An arginine on a surface loop, with an aspartate as its neighbour, marks one edge of this site on a uracil-DNA glycosylase-like domain-containing protein from Actinomycetota. The rest is a helical face dotted with serines and hydrophobic residues, and a short turn between strands. The binder is a nanobody, numbered sequentially along its chain. Nothing here was measured: both structures and outcomes are computed predictions.

Target sequence: MEDALEQLDTLAARVRACTRCDDLLECRRRAVPGKGHPHTRVMVVSWCPEEADEAGDVPAGAGTVERLAASMPALTGPGRDELYVTGLIKCVPRTGGAVRAPRADEQEHCFEYLSREISITTPHWILTVGEETSRFLLRKLFRDLPHREGESLELRVFDNPAFKVVPVATPEEIAGREAREQKAYRDRLRALAQRMGI

Starting nanobody: EVQLVESGGGVVQPGGSLRLSCVASRITYGIYHMAWYRQTPGNQRDWLATILNRDRKNYADSVKGRFTVSRDNAKNTVYLQMNSLRPEDTALYYCRDLLYGYWGQGTLVTVSS

Predicted starting complex, target first:
């Protein structure tokens, strides 16, 4: 079997060269692959890359993870090197130069890359950042899961024999809460980090 | 879209053996995250065994030592070798793709005298 690092490098090249979504190809500055430890215990999945992610040698969602570390410090320092960080969508979607939400077909097309990232790295834990990321991935990975619209998913653990998926709030949503609620959420994130061994 | 088809079920005496197969068709991503389950009437499906990438394998306590999961990537097939079968192993056996959440239709195993 090929080395996991080699497989991830090959996958990143495929992402960079991807032309599967005509509108994204025309509006993106460059596709942004995931990056991280090839045998990670914890994968962090954001929705789309941010514009800042297009500028450098950073994974999709790097900025989101950096800001989330204010509430979950285990995501920084030595622990950061043990993570795999990626986005569900590997391109910044735009209309007329302005960032837009990705269309459903763009989400479906791009999921192939995330599925391979999961297959190669075999994480024990997948943190899904934000409601859109979480709902999409739970629908894809847990097809039998009953889900009511409006029910909170955050910090619930959804598992199968291969991995656990845990929805987490975006750093922006956390920052918008009252101070008491922010502290309570940070305490829950600290407990989660301990369970994940980071 | 992936389709999973189980086969190899049948009737066997206690202490006997069977080998189940799960063939994945129309696969584009490989069979890297697969599991076997079984179900008796009126109950939920019980997990039995998982085979992940790099042949990482896990088993439920009830079958550990008696059942072995394996994979043949060239044939897009996952196997469940079942030895030392008992009447309580009588069930409908399913394979499942853990990454995409697809199930097969199941194959019946009956263990009886």
């Amino acid at each position: 079997m090929e080395d996991a690092l080699e497989q991830l490098d090959t996958l990143a090249a495929r992402v960079r060269a991807c032309t599967r979504c005509d509108d994204l190809l025309e509006c993106r500055r460059r596709a942004v692959p995931g990056k991280g430890h090839p045998h990670t215990r914890v994968m962090v999945v954001s929705w789309c890359p941010e514009e800042a992610d297009e500028a450098g040698d950073v994974p999709a969602g790097a900025g989101t993870v950096e800001r989330l570390a204010a509430s979950m410090p285990a995501l920084t320092g030595p622990g950061r090197d043990e993570l795999y960080v990626t986005g569900l969508i590997k391109c910044v979607p735009r209309t007329g130069g302005a960032v837009r939400a990705p269309r459903a077909d763009e989400q479906e097309h791009c999921f192939e890359y995330l599925s391979r990232e999961i297959s190669i790295t075999t994480p024990h834990w997948i943190l899904t950042v934000g409601e859109e990321t979480s709902r999409f991935l739970l629908r894809k990975l847990f097809r039998d899961l009953p889900h009511r619209e409006g029910e909170s998913l955050e910090l619930r653990v959804f598992d199968n024999p291969a991995f656990k998926v845990v929805p987490v709030a975006t750093p922006e949503e956390i920052a918008g809460r009252e101070a008491r609620e922010q502290k309570a959420y940070r305490d829950r994130l600290r407990a989660l980090a301990q369970r994940m061994g980071i | 879209e992936v389709q999973l088809v189980e086969s190899g079920g049948g009737v066997v005496q206690p202490g006997g053996s069977l080998r189940l197969s799960c063939v994945a068709s129309r696969i584009t991503y490989g069979i890297y995250h697969m599991a076997w389950y079984r179900q008796t009437p009126g109950n939920q499906r019980d997990w039995l065994a998982t085979i992940l990438n790099r042949d990482r394998k896990n088993y439920a306590d009830s079958v550990k030592g008696r059942f072995t999961v394996s994979r043949d990537n060239a044939k897009n097939t996952v196997y469940l070798q079942m030895n030392s079968l008992r009447p309580e192993d009588t069930a409908l056996y399913y394979c499942r793709d853990l990454l995409y959440g697809y199930w097969g239709q199941g194959t019946l195993v009956t263990v009886s005298s």

That arginine is the target's Arg143, which the binder's CDR3 meets while also reaching the helix around Ser115 and the turn at Asn160 to Ala162. CDR1 and CDR2 lie near the target's Ser119 and Thr122. Each variant is compared with the parent, the best design up to that point.

Changing the binder's Thr50 to His and Asn53 to Ser, both in CDR2, is predicted to weaken binding greatly. In the parent, Thr50 rests against the target's Pro161 and Asn53 hydrogen-bonds to the backbone of Ser119. The variant cannot be placed reliably. Histidine may crowd the proline, or serine may fall short of the helix, but the pair does not separate these possibilities.

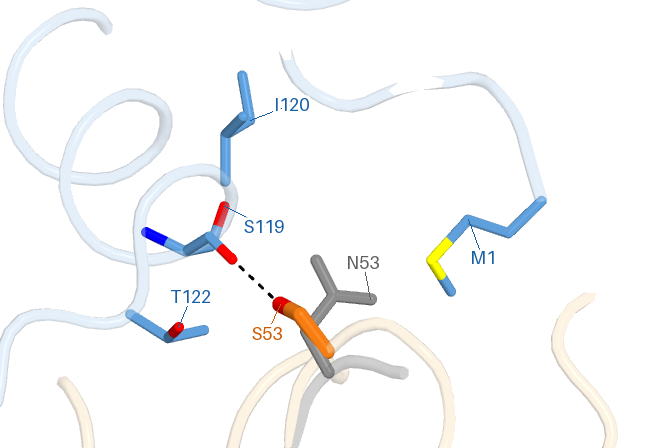
Asn53 to Ser near the target's Ser119, Ile120 and Thr122, with the old side chain gray, the new one orange and target residues blue. Dashes in these pictures mark polar contacts in a single prediction; a bond that most other predictions lack is treated as absent in the text.

With Tyr29 to Arg in CDR1, predicted affinity is essentially unchanged. The tyrosine only grazes the target's Glu112, Ser115 and Arg116, and the arginine only grazes Arg116. The side chain seems too peripheral here for the swap to matter, and the parent stays.

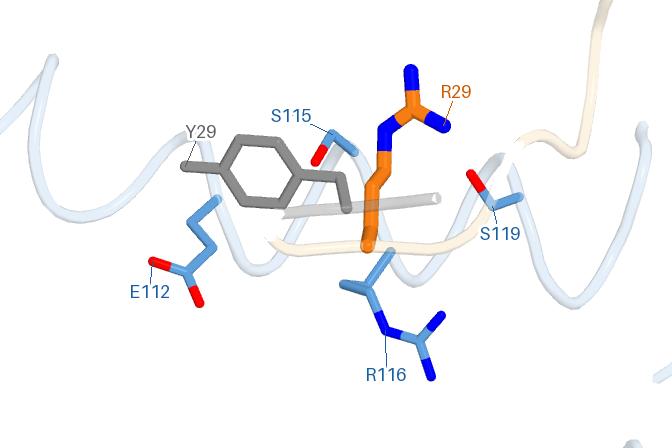
Tyr29 to Arg beside the target's Glu112, Ser115, Arg116 and Ser119.

Thr28 to Ser in CDR1, with Leu99 to Pro in CDR3, underperforms badly in silico. Thr28 has no lasting contact in the parent, whereas Leu99 lies against the target's Ser115, Ile118 and Phe163. No dependable complex emerges. Proline is the likelier culprit, since it shortens a hydrophobic contact and constrains the loop, though it is not tested alone.

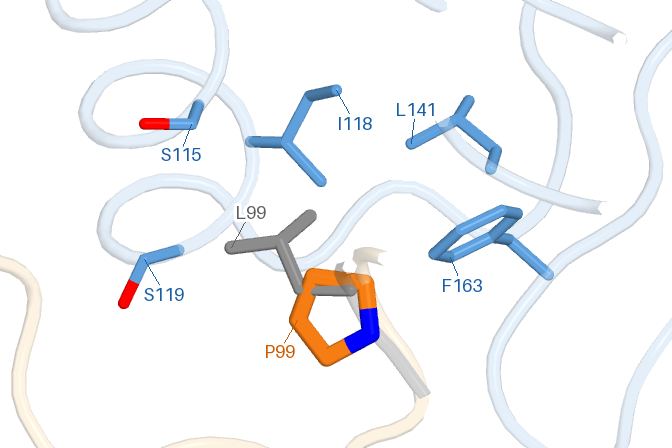
Leu99 to Pro, laid onto the parent's pose, near the target's Ser115, Ile118 and Phe163.

The modelled interface deteriorates sharply with His33 to Ser alone. This CDR1 histidine touches the target's Ser119 and Phe163, bridging helix and strand, and without it the model finds no convincing arrangement. Serine is probably too small to fill that space.

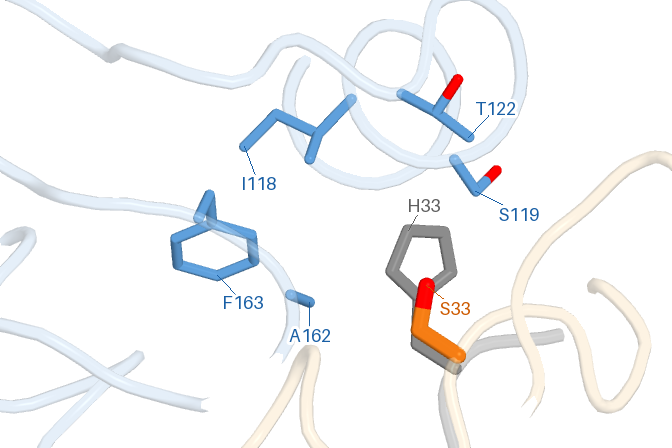
His33 to Ser among the target's Ile118, Ser119, Ala162 and Phe163.

Taking Tyr100 to Phe and Tyr102 to Phe in CDR3 leaves the modelled interaction about as strong as before. Phe100 loses the hydrogen bond to the target's Ser115, but keeps its contact with Phe111 and its backbone bond to Arg143, and adds Leu141. Phe102 gives up its bond to Arg143 and only brushes that residue. Elsewhere, bonds to Thr122 and Asp144 go while new contacts form along the helix. The changes may offset one another, and the parent is retained.

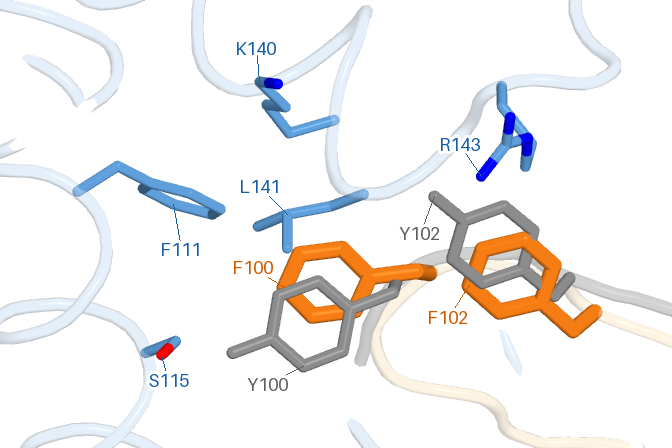
Tyr100 to Phe and Tyr102 to Phe with the target's Phe111, Ser115, Leu141 and Arg143.

Arg54 to Tyr in CDR2, combined with Leu98 to Gly in CDR3, lowers predicted affinity steeply. The parent's Arg54 touches the target's His39 and hydrogen-bonds to Thr122 and the Ile120 backbone. Leu98 covers Asn160, Pro161 and Ala162, with a backbone bond to Asn160. The variant's position is uncertain, and either losing the arginine's polar reach or stripping the leucine from the turn could be responsible.

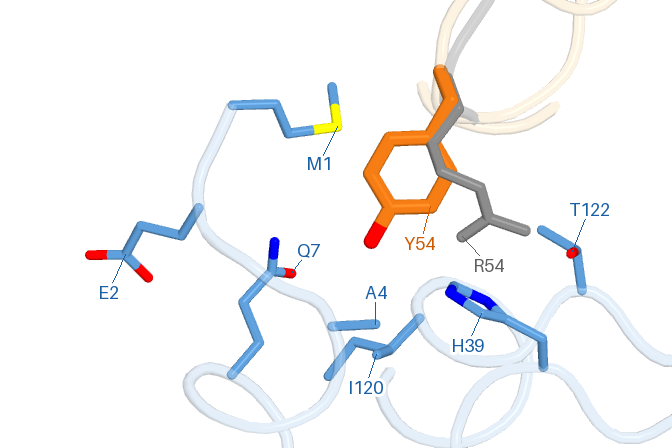
Arg54 to Tyr, laid onto the parent's pose, near the target's His39, Ile120 and Thr122.

Leu52 to Phe in CDR2 is predicted to strengthen binding. Both side chains sit against the target's Ala162, and the broader ring may cover it better. The contacts do not really explain the gain, however: Asn53 loses its bond to the Ser119 backbone, and Arg54 lets go of His39 and Ile120. This variant becomes the parent.

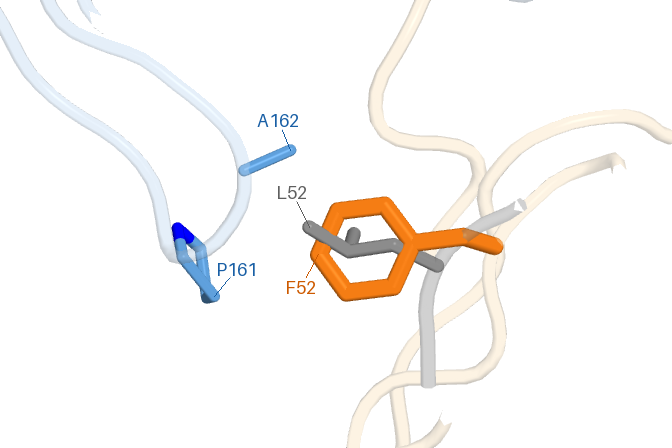
Leu52 to Phe beside the target's Pro161 and Ala162.

After Asn53 to Leu, the modelled interaction gets much weaker. In this parent Asn53 simply leans on the target's Ser119, so a lost hydrogen bond is not the obvious reason the variant fails to settle. A branched, nonpolar side chain may suit this polar spot poorly, or may disturb CDR2 itself.

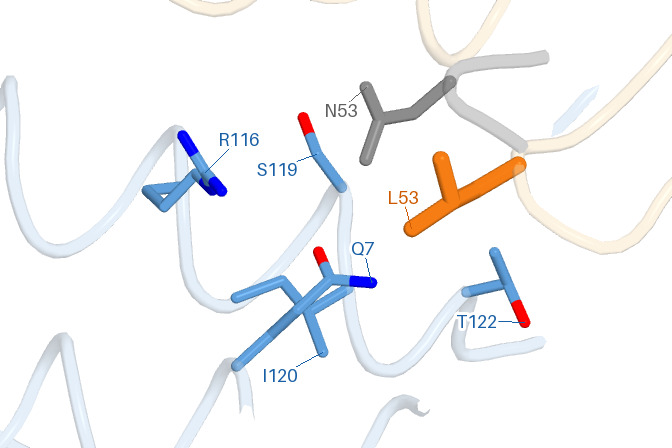
Asn53 to Leu near the target's Arg116, Ser119, Ile120 and Thr122.

Pairing Tyr32 to Pro in CDR1 with Leu99 to Arg causes a large drop in predicted affinity. Tyr32 lies along the target's Arg116 and Ser119, and Leu99 against Ser115, Ile118, Ser119 and Phe163. No trustworthy binding mode remains. Proline could distort CDR1, while arginine would bring a charge into a partly hydrophobic patch.

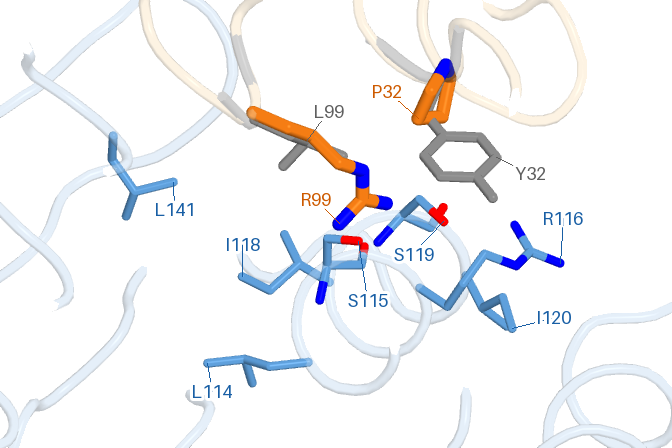
Leu99 to Arg and Tyr32 to Pro, laid onto the parent's pose, near the target's Ser115, Arg116, Ile118 and Ser119.

Tyr102 to Asp is predicted to weaken binding severely. The tyrosine both lies against the target's Arg143 and hydrogen-bonds to it. Aspartate might look like a natural partner for arginine, yet the complex becomes poorly defined. It may be too short, or unwelcome near the target's Asp144.

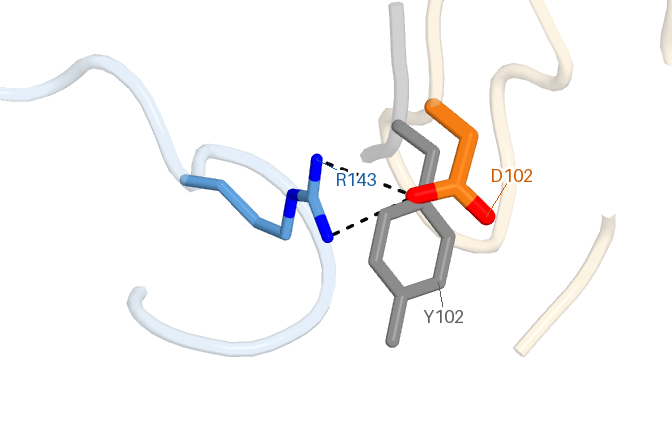
Tyr102 to Asp beside the target's Arg143.

Tyr102 to Gln also underperforms in silico, though less drastically. Glutamine keeps a hydrogen bond to the target's Arg143 but no longer lies against it, and a new contact between the binder's Leu98 and Ala162 does not compensate. Given that phenylalanine was tolerated in the earlier pair, the ring seems to matter more here than the bond.

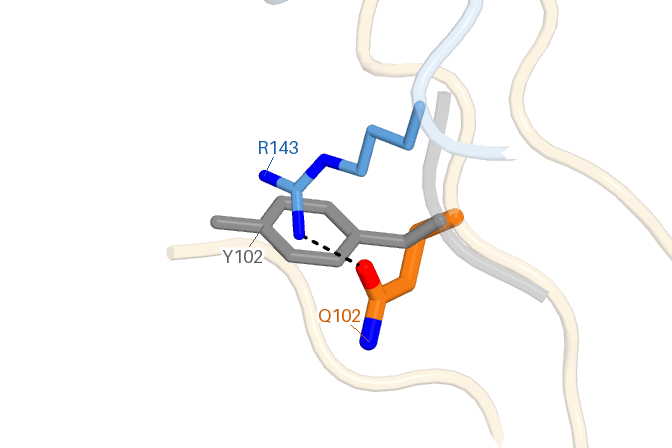
Tyr102 to Gln next to the target's Arg143.

With Tyr32 to Ile and Leu98 to Tyr, the modelled interface deteriorates greatly. The parent's Tyr32 contacts the target's Arg116 and Ser119, and Leu98 fits against Asn160 and Pro161. The variant has no reliable placement. Tyrosine may be too bulky for the turn, or isoleucine a poor stand-in for the ring on the helix.

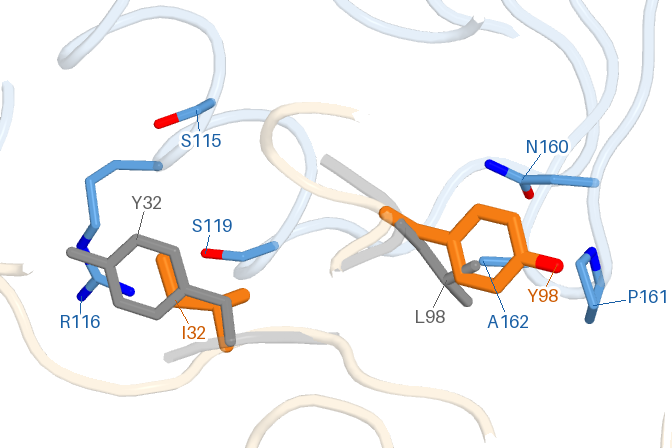
Leu98 to Tyr and Tyr32 to Ile, laid onto the parent's pose, near the target's Arg116, Ser119, Asn160 and Pro161.

His33 to Asn brings a large fall in predicted affinity. Here the histidine rests on the target's Ser119, and replacing it leaves the docking unresolved. Asparagine can mimic some of histidine's hydrogen bonding, so the result suggests that the ring's size and shape are what count.

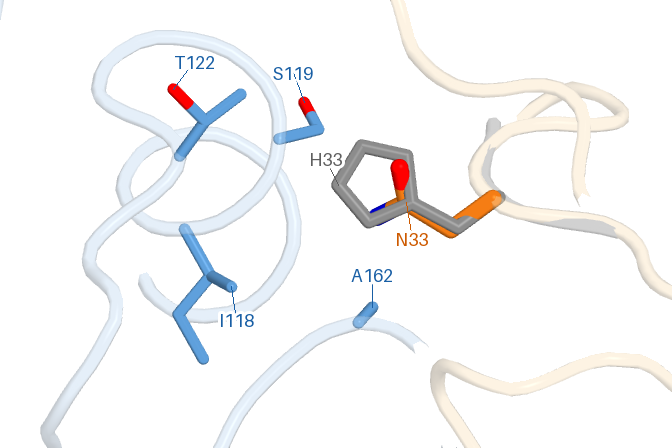
His33 to Asn, laid onto the parent's pose, near the target's Ile118, Ser119, Thr122 and Ala162.

Leu99 to Ile and Gly101 to Ser, both in CDR3, together outperform the parent by a wide margin in silico. Ile99 keeps the target's Ser115, Ile118 and Ser119 but leaves Phe163. Where Gly101 only skimmed the target, Ser101 nestles against Leu141, Phe142 and Arg143 and hydrogen-bonds to the backbones of Leu141 and Arg143. The binder's His33 and Leu98 also gain Ala162. A small hydroxyl meeting exposed backbone is an appealing explanation, but neither substitution is isolated. Both are carried forward.

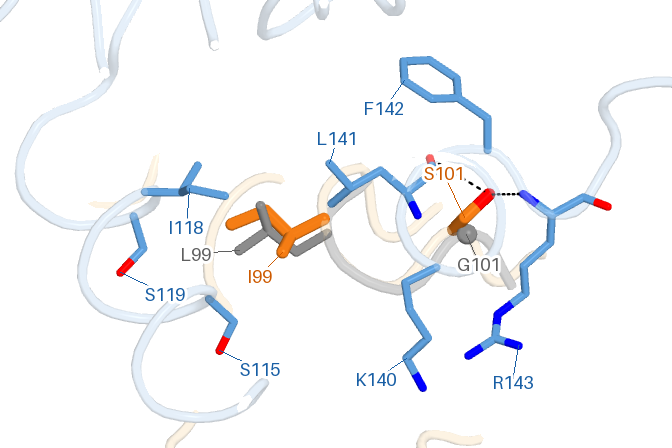
Leu99 to Ile and Gly101 to Ser with the target's Ser115, Ile118, Leu141, Phe142 and Arg143.

Made on this new parent, His33 to Asn is again predicted to weaken binding, although less than before. Histidine contacts the target's Ser119 and Ala162, while asparagine only just reaches Ile118 and Ala162. The binder's Phe52 gains Thr122, but Ser101 loses its hold on Leu141. The revised CDR3 may keep the complex together while the smaller side chain still leaves a gap.

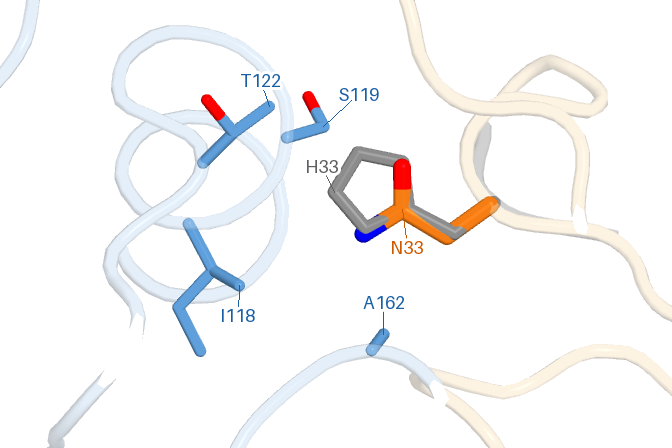
His33 to Asn among the target's Ile118, Ser119, Thr122 and Ala162.

Phe52 to Ser with Asp55 to Glu, both in CDR2, makes the modelled interaction far weaker. Phe52 covered the target's Ala162 and Asp55 merely grazed Met1, and neither replacement keeps a persistent contact. The binder's Arg54 picks up Thr122, while Ser101 loses its bond to Leu141. Removing hydrophobic cover from Ala162 is the more plausible cause, though the pair cannot prove it.

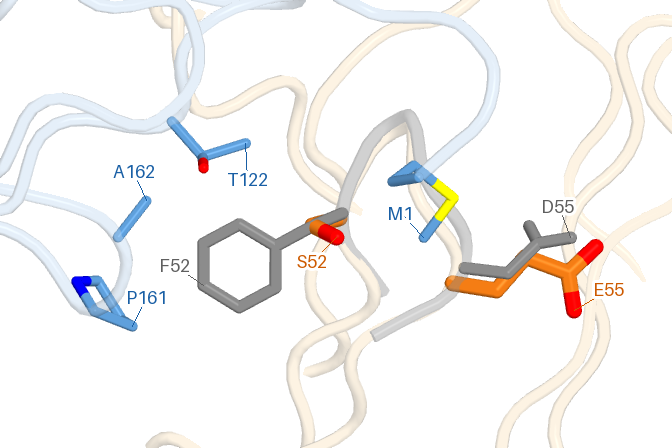
Phe52 to Ser and Asp55 to Glu near the target's Met1, Thr122, Pro161 and Ala162.

Predicted affinity decreases sharply for Leu98 to Gln with Tyr100 to Glu. In the parent, Leu98 spans the target's Asn160 to Ala162, and Tyr100 touches Phe111 and hydrogen-bonds to Ser115 and, through its own backbone, Arg143. The model cannot position this variant with any assurance. Glutamine may be too polar for the turn, and glutamate may be repelled by the target's Glu112.

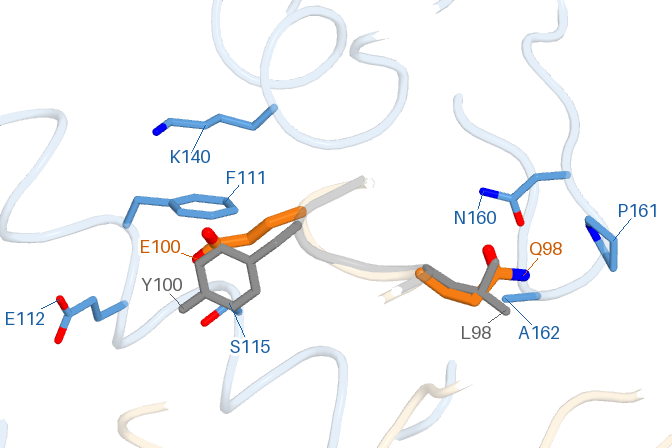
Tyr100 to Glu and Leu98 to Gln near the target's Phe111, Glu112, Ser115, Asn160 and Pro161.

When Phe52 to Leu is combined with Tyr100 to Gln, the modelled interface improves. The restored leucine touches the target's Thr122 as well as Ala162. Gln100 keeps the contact with Phe111 and the bonds to Ser115 and Arg143, so a ring is apparently optional there. CDR1 also shifts: Tyr32 leaves Arg116 and Ser119, Tyr29 trades Glu112 for Ser115 and a backbone bond to Ser119, and His33 gains Thr122. Neither substitution can be credited alone, and both are kept.

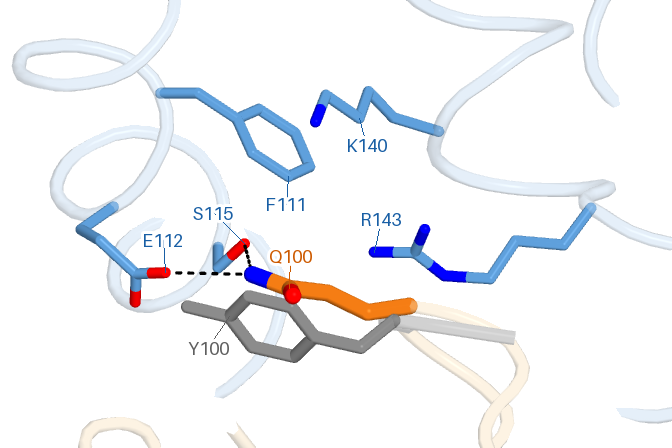
Tyr100 to Gln with the target's Phe111, Glu112, Ser115 and Arg143.

This last variant is the best overall, with a confidently modelled interface and a predicted affinity far above that of the start. Its net substitutions are Leu99 to Ile, Tyr100 to Gln and Gly101 to Ser.

Final nanobody: EVQLVESGGGVVQPGGSLRLSCVASRITYGIYHMAWYRQTPGNQRDWLATILNRDRKNYADSVKGRFTVSRDNAKNTVYLQMNSLRPEDTALYYCRDLIQSYWGQGTLVTVSS

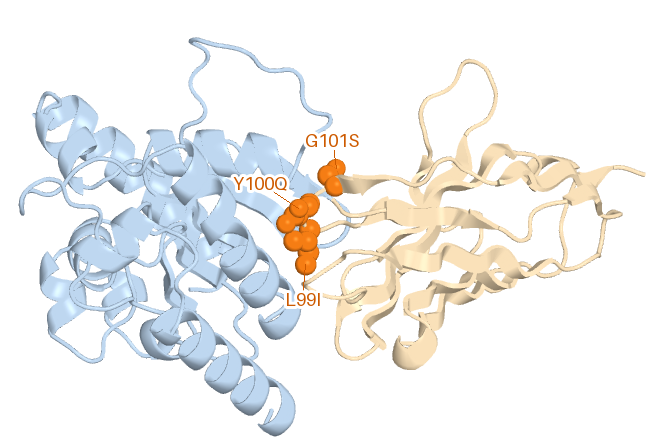
The final complex, with the target pale blue, the binder pale orange and the side chains that differ from the start as orange spheres.

The predictions favor a binder whose CDR3 spans the target's helix, turn and Arg143 loop. They favor leucine at binder position 98 over Asn160 to Ala162, and an aliphatic residue at 99 against Ile118. Position 100 suits an uncharged side chain long enough to reach Phe111. Serine at 101, alongside isoleucine at 99, fits against Arg143, although its hydrogen bonds to the target's backbone do not persist in the final model. Position 102 prefers an aromatic ring beside Arg143.

Outside CDR3, the predictions favor histidine at 33 and asparagine at 53 next to Ser119, and leucine or phenylalanine at 52 over Ala162. They argue against shrinking His33, putting leucine at 53, or replacing Tyr102 with aspartate or glutamine. With less certainty, because these changes came in pairs, they also disfavor proline or charge at 99, glutamate at 100, serine at 52, and replacing Tyr32 or Leu98.